The target is a response regulator from Pelagibacterium.

Target sequence: MNVHYLPADAPILIIDDEFLVLWMLQDELQRLGFRSIHTASNVDSSLALVNDREFSFAFLDVNLGEQKSFPIAKVLQERGIPFAFVTGYGRAGLEGKFEETAVLHKPVSRAAIDEVVAIAH

Starting binder sequence: SSSNIPELTPEIVERIVREAEEVVRELAPQSPEAPEIRRAYRELVEALGKPKKLPFSEETVFAYLEMVRDSGDSGLLLRLLAHLVELLRREAAQ

Computed backbone of the complex, before any changes:
């Protein structure tokens, strides 16, 4: 598991269609010291955000309603933006794709976040 | 995320309130916010007219309550419950 050490103002993206999950991740990241947190809840708005600016890390739900988030994940990979999937179903929901990408299980704990990102000193 | 989010019913809200009260009793029994949160949930149950779509699955709520209970972080619990009340209140008003 690779930890990405990032400055406090590094822009972080969270993509999930459940507002409670967005809020919990945002709250936990803010408590860790991250100050630039951006959220989206569907494929189209997520792609718009990624096309509009750079991100240093992303947390990406596998399912956004009836759509898979794979188009977003492919863009993140193409741009070299590190990310982790957030899922309640484990790797089975990835359908054999993205085998090198970290997967965090819902509910996402502080300890799980610590395995992928930390504030750089 | 789920493609099949259940409807918001008084029974689901009451179940959420009951579980939340148990976690508050364990982690933050002396919190001044606990009575205010309980009152907000009760007002929400009374204002429900017809089923509405939940902005999240009830499984997600219970999974996060369980995780927060296991962490022992009472501050996180109270922030989570306050936010959940706001989400439910917005849906009830629509």

All structures and effects on binding described here come from computation, not measurement.

What happens when the binder takes N4S, Y64A and L76F together? Its Asn4 has no steady target contact. Tyr64, in helix 3, lies against the target's Met24 and Pro107 and hydrogen-bonds to the Val108 backbone, while Leu76, in helix 4, touches Met24.

Predicted affinity rises, and this design becomes the reference for the next step. Ser4 makes no lasting contact and Ala64 keeps only Met24, but Phe76 reaches the target's Trp23, Asp27 and Arg110. Arg110 also gains contacts with the binder's Met67 and Ser71 and a salt bridge with its Asp73. The broad ring may cover this surface better, though no substitution can be credited alone.

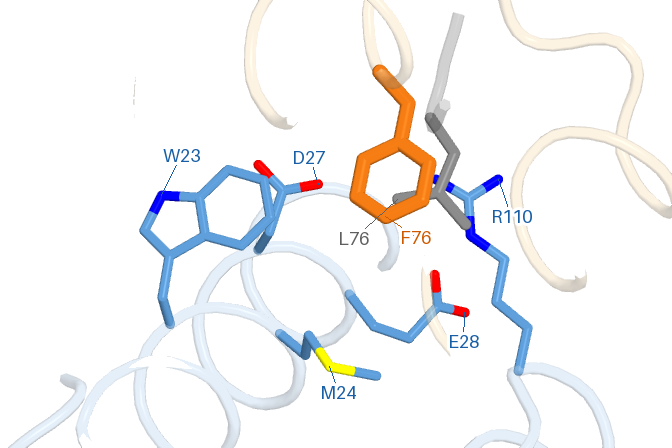
L76F beside the target's Trp23, Met24, Asp27 and Arg110, with the old side chain gray, the new one orange and target residues blue. Throughout, dashed lines are the polar contacts of just the one model drawn; only those that persist from model to model count as bonds in the text.

What does V61A do in helix 3, where the binder's Val61 only grazes the target's Leu20?

The variant comes out ahead in the prediction and is carried forward. Ala61 grazes Leu20 too, so the contacts do not explain the gain, although alanine generally suits a helix better than valine.

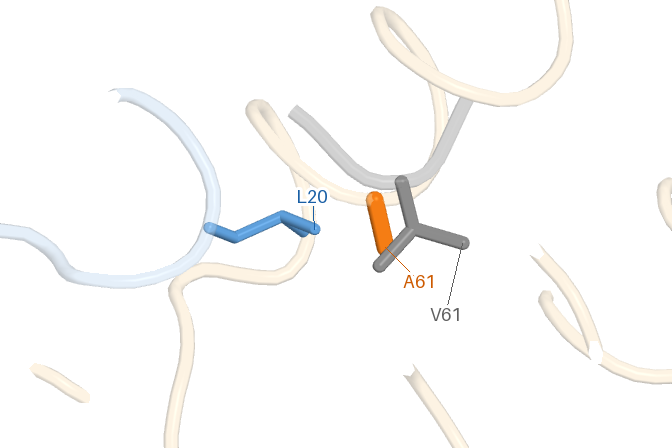
V61A beside the target's Leu20.

How do H83M and L84M fare in helix 4? The binder's His83 rests on the target's Trp23, and its Leu84 on Leu20.

The pair is predicted to stabilize the complex, and both join the reference. Met83 touches the target's Phe19 as well as Trp23, while Met84 only brushes Leu20. The binder's Leu87 also gains Phe19, and its Phe76 gains Met24. Flexible, nonpolar methionine plausibly fits the aromatic patch better than histidine, but the two substitutions are not tested separately.

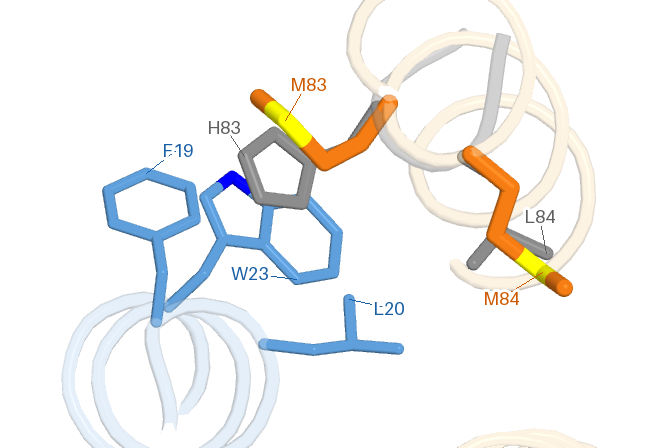
H83M and L84M with the target's Phe19, Leu20 and Trp23.

Do I5R and V13I matter? Neither the binder's Ile5, in the opening loop, nor Val13, in helix 1, has a steady target contact.

Predicted affinity stays about level, and the reference stands. The new side chains also remain off the target, which probably explains the indifference.

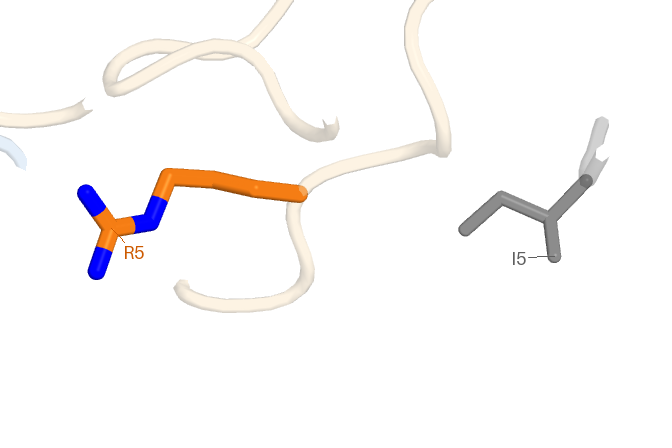
I5R, with the old binder laid onto the new pose and no target residue close enough to draw.

What about F62K, which puts a charge in helix 3 where the binder's Phe62 makes no lasting target contact?

The prediction hardly moves, so the substitution is not kept. Lys62 does not engage the target either, despite lying between binder residues that do.

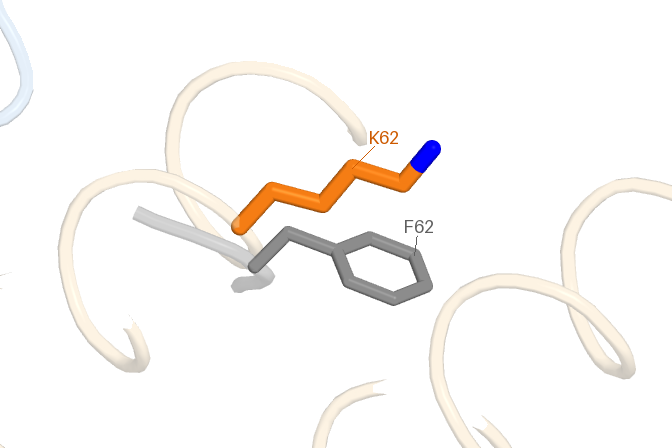
F62K, with no target residue within drawing range.

What follows from combining S1N, T60N and F76L? In the reference, the binder's Ser1 has no steady contact. Thr60, in helix 3, hydrogen-bonds to the target's Glu18 and nestles against Glu18, Leu20 and Val21. Phe76 spans Trp23, Met24, Asp27 and Arg110.

This variant is expected to be a much weaker binder and is dropped. The pose shifts, and Asn1 finds no partner. Asn60 keeps the Glu18 bond but trades Leu20 and Val21 for Met24, while Leu76 loses Met24 and Arg110. The binder's Ser71 and Asp73 also stop packing against Arg110. Poorer nonpolar coverage at 60, 76 or both is a likely cause.

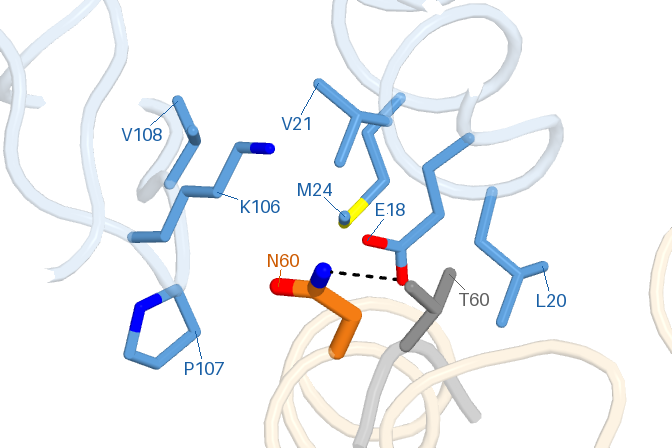
T60N among target residues including Glu18, Leu20, Val21 and Met24.

Can V17A and Q30R influence the complex from helix 1, where the binder's Val17 and Gln30 have no regular target partners?

The variant roughly ties in the prediction, and neither substitution is retained. Ala17 and Arg30 likewise stay clear of the interface.

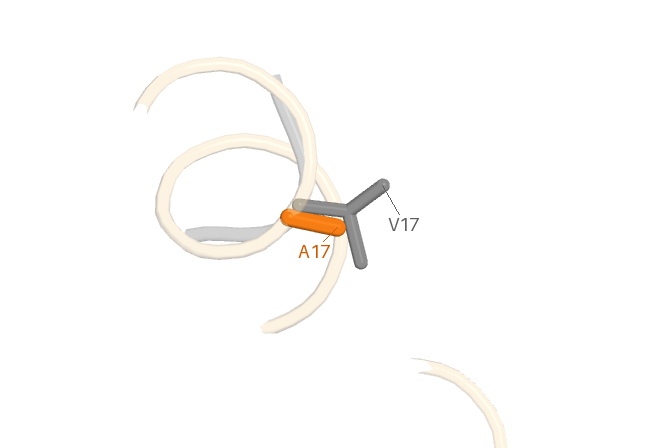
V17A, with no target residue near enough to show.

How does the binder respond to T60V with L87K? Its Thr60 bonds to the target's Glu18 and touches Leu20 and Val21, and its Leu87, in helix 4, leans on Phe19 and Leu20.

Predicted affinity falls sharply, and the reference is unchanged. No reliable pose emerges, so the new contacts are unknown. Valine lacks the hydroxyl that bonds to Glu18, and lysine brings charge to a nonpolar patch. Either could be responsible.

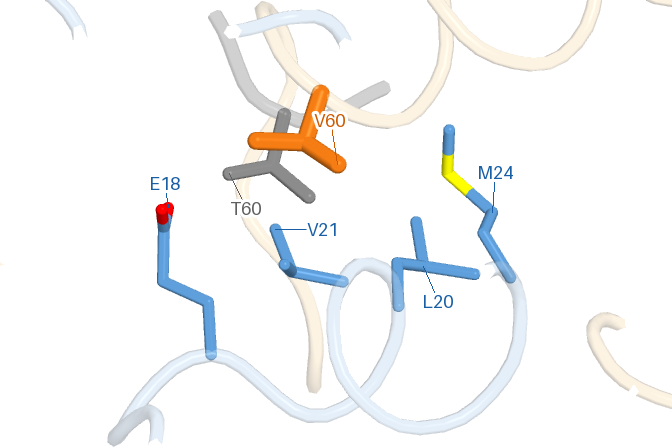
T60V with the target's Glu18, Leu20, Val21 and Met24.

What does S2P bring to the opening loop, where the binder's Ser2 has no settled contact?

Expected binding is much the same, so the proline is not adopted. Pro2 touches the target's Glu18, and the binder's Ser1 gains hydrogen bonds to Asp17 and the Asn63 backbone. Such contacts from a chain end apparently add little.

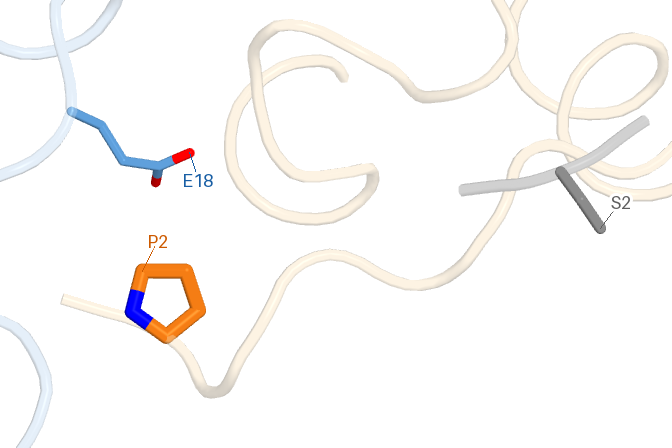
S2P beside the target's Glu18, with the old binder laid onto the new pose.

Where do F56M and M83R lead? The binder's Phe56, in a loop, sits against the target's Leu20, and its Met83 against Phe19 and Trp23.

They are predicted to destabilize the complex substantially and are discarded. Met56 still touches Leu20, but Arg83 keeps only Trp23, and the binder's Asp73 no longer packs against Arg110. Like the earlier histidine, arginine misses Phe19, which suggests that position 83 prefers a nonpolar side chain. Losing the ring at 56 may also contribute.

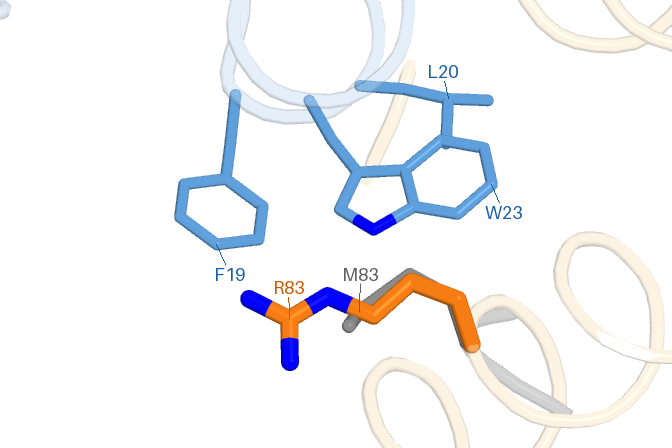
M83R with the target's Phe19, Leu20 and Trp23.

What is the effect of D73W and L87W? The binder's loop residue Asp73 forms a salt bridge with the target's Arg110, while its Leu87 covers Phe19 and Leu20.

The variant comes out far behind in the prediction and is set aside. Its pose is too uncertain for contacts to be read. Tryptophan at 73 cannot supply the charge pairing, and either bulky ring might crowd the interface.

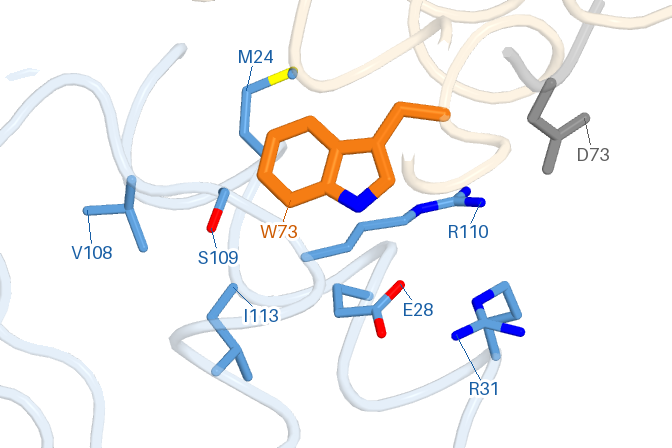
D73W, with the variant laid onto the earlier design's pose near target residues including Glu28, Arg31 and Arg110.

What if helix 3 takes A64G and S71A? The binder's Ala64 contacts the target's Leu20 and Met24, and its Ser71 contacts Arg110.

Predicted affinity is essentially unchanged, and the reference stays. Gly64 only skims Met24, while Ala71 still meets Arg110. The binder's Met67 and Phe76 lose Met24, but its Leu80 picks it up, perhaps compensating. The hydroxyl at 71 seems dispensable.

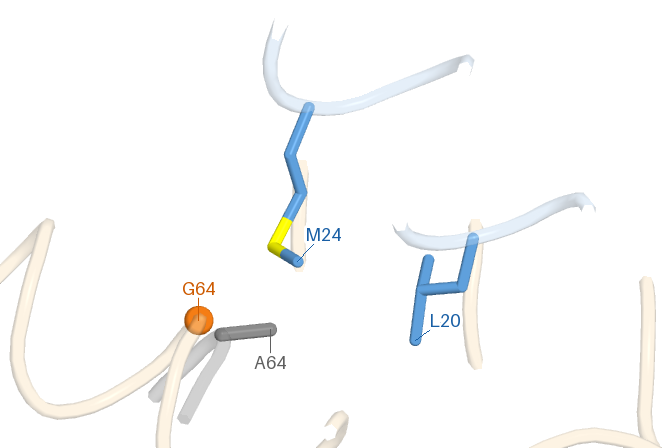
A64G beside the target's Leu20 and Met24.

Does A82R make a difference in helix 4, where the binder's Ala82 lacks a steady target contact?

It draws about even in the prediction and is not kept at this step. Arg82 finds no target partner, and a hydrogen bond from the binder's Ser1 to the target's Asp17 appears without evident benefit.

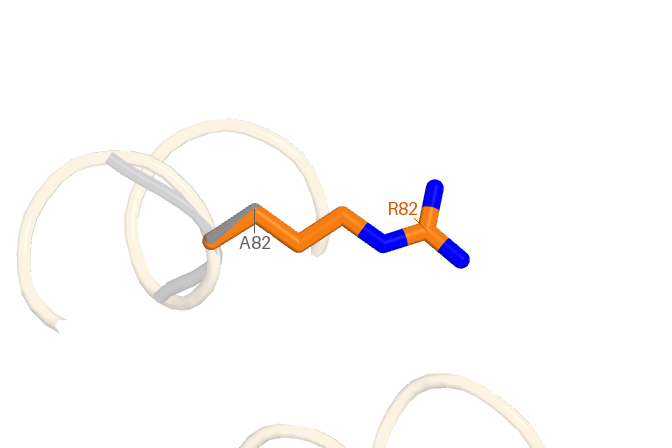
A82R, with no target residue close enough to draw.

How does A63P play out in helix 3, where the binder's Ala63 rests against the target's Pro107?

A far weaker binder is expected, so alanine stays. Pro63 still touches Pro107, but the binder's Ser71 and Asp73 lose their packing against Arg110, and its Phe76 loses Met24. Proline cannot donate a backbone hydrogen bond, so it may distort the helix and displace residues farther along.

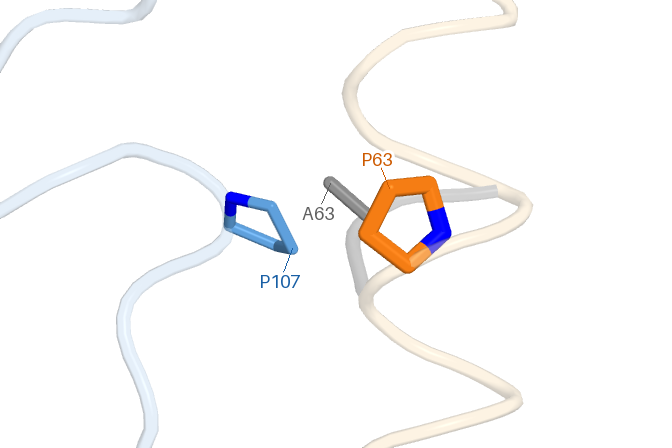
A63P beside the target's Pro107.

What comes of pairing E19R, in helix 1, with A82R? Neither the binder's Glu19 nor its Ala82 is in steady contact with the target.

Predicted affinity rises, and the pair enters the reference. Neither arginine engages the target. The binder's Ser1 bonds to the target's Asp17 and Asn63, but it did so with S2P too, without a gain. Since A82R alone made little difference, E19R or the combination appears responsible, for reasons the contacts do not reveal.

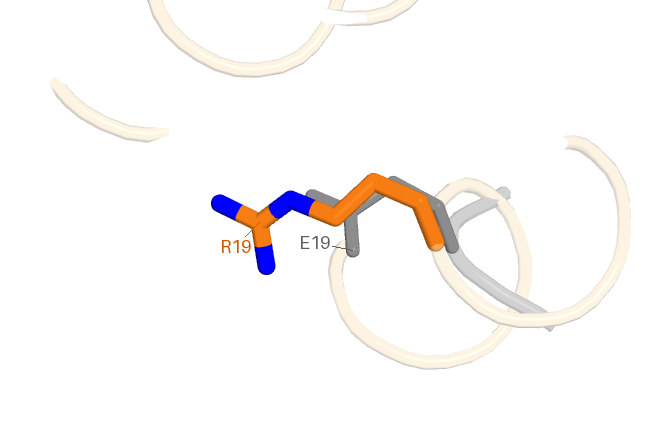
E19R, with no target residue within drawing range.

How do S3A, A61F and A63L act together? The binder's Ser3 brushes the target's Asp17, its Ala61 grazes Leu20, and its Ala63 meets Pro107.

The trio is predicted to destabilize the complex greatly and is not carried forward. Ala3 and Phe61 have no steady contacts, while Leu63 reaches the target's Lys106 as well as Pro107. The binder's Ser57 loses its backbone bond to Glu18, Met67 trades Arg110 for Glu28, and Leu87 loses Leu20. Added bulk at 61 or 63 may unseat helix 3, though neither is isolated here.

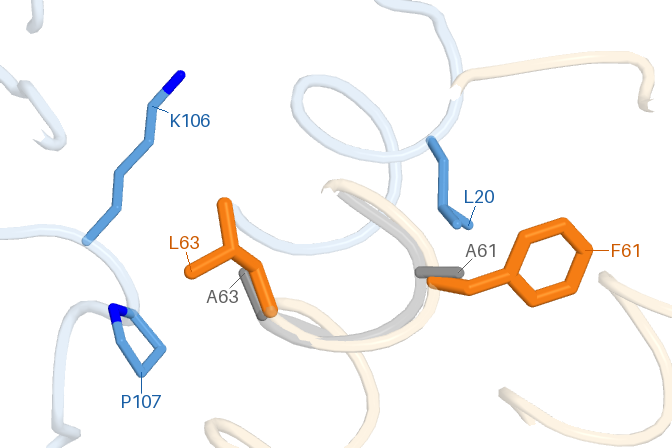
A63L and A61F with the target's Leu20, Lys106 and Pro107.

What does A64H do where the binder's Ala64 touches the target's Leu20 and Met24?

Expected binding remains about equal, and the reference holds. His64 contacts the target's Val21, Met24 and Pro107, but the binder's Thr60 loses Val21 and its Glu66 loses Pro107. Contacts seem to be redistributed at a position that accepts several sizes.

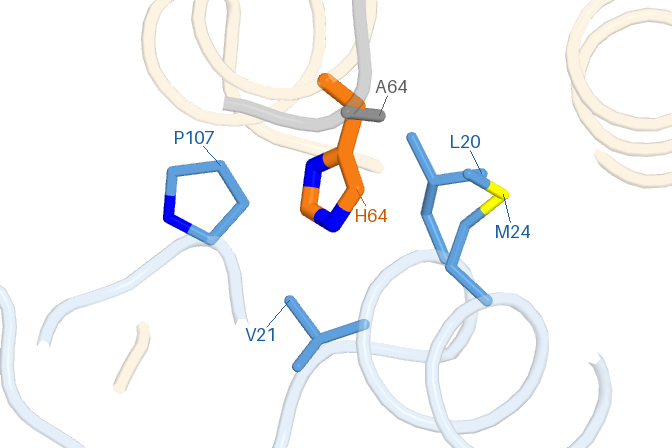
A64H among the target's Leu20, Val21, Met24 and Pro107.

The best design overall carries N4S, E19R, V61A, Y64A, L76F, A82R, H83M and L84M. It comes out far ahead of the starting binder in the prediction, with a confidently modelled interface.

Final binder sequence: SSSSIPELTPEIVERIVRRAEEVVRELAPQSPEAPEIRRAYRELVEALGKPKKLPFSEETAFAALEMVRDSGDSGFLLRLLRMMVELLRREAAQ

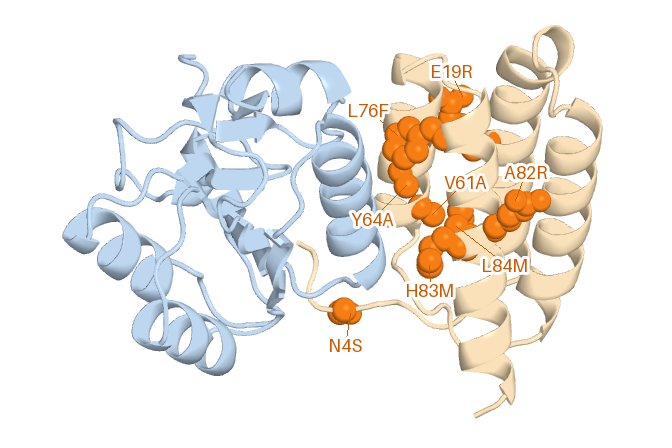
The whole final complex, with the target pale blue, the binder pale orange and side chains that differ from the start as orange spheres.

The predictions favor nonpolar coverage of the target's Phe19, Leu20, Trp23 and Met24. The binder supplies it with aromatic rings at 56 and 76, methionine at 67 and 83, and leucine at 80 and 87. Polar partners border this patch: the binder's Ser57 and Thr60 hydrogen-bond to the target's Glu18, its Asp73 pairs with Arg110, and its Arg79 pairs with Asp27. Threonine seems to suit 60 by offering both a hydroxyl and a methyl group. Alanine is favored at 61 and 63, whereas 64 is tolerant and most substitutions away from the interface change little.

The clearest thing to avoid is proline at 63. On the evidence of combined substitutions, the predictions also discourage bulk at 61 or 63, positive charge at 83 or 87, tryptophan at 73 or 87, and giving up Phe56, Thr60 or Phe76.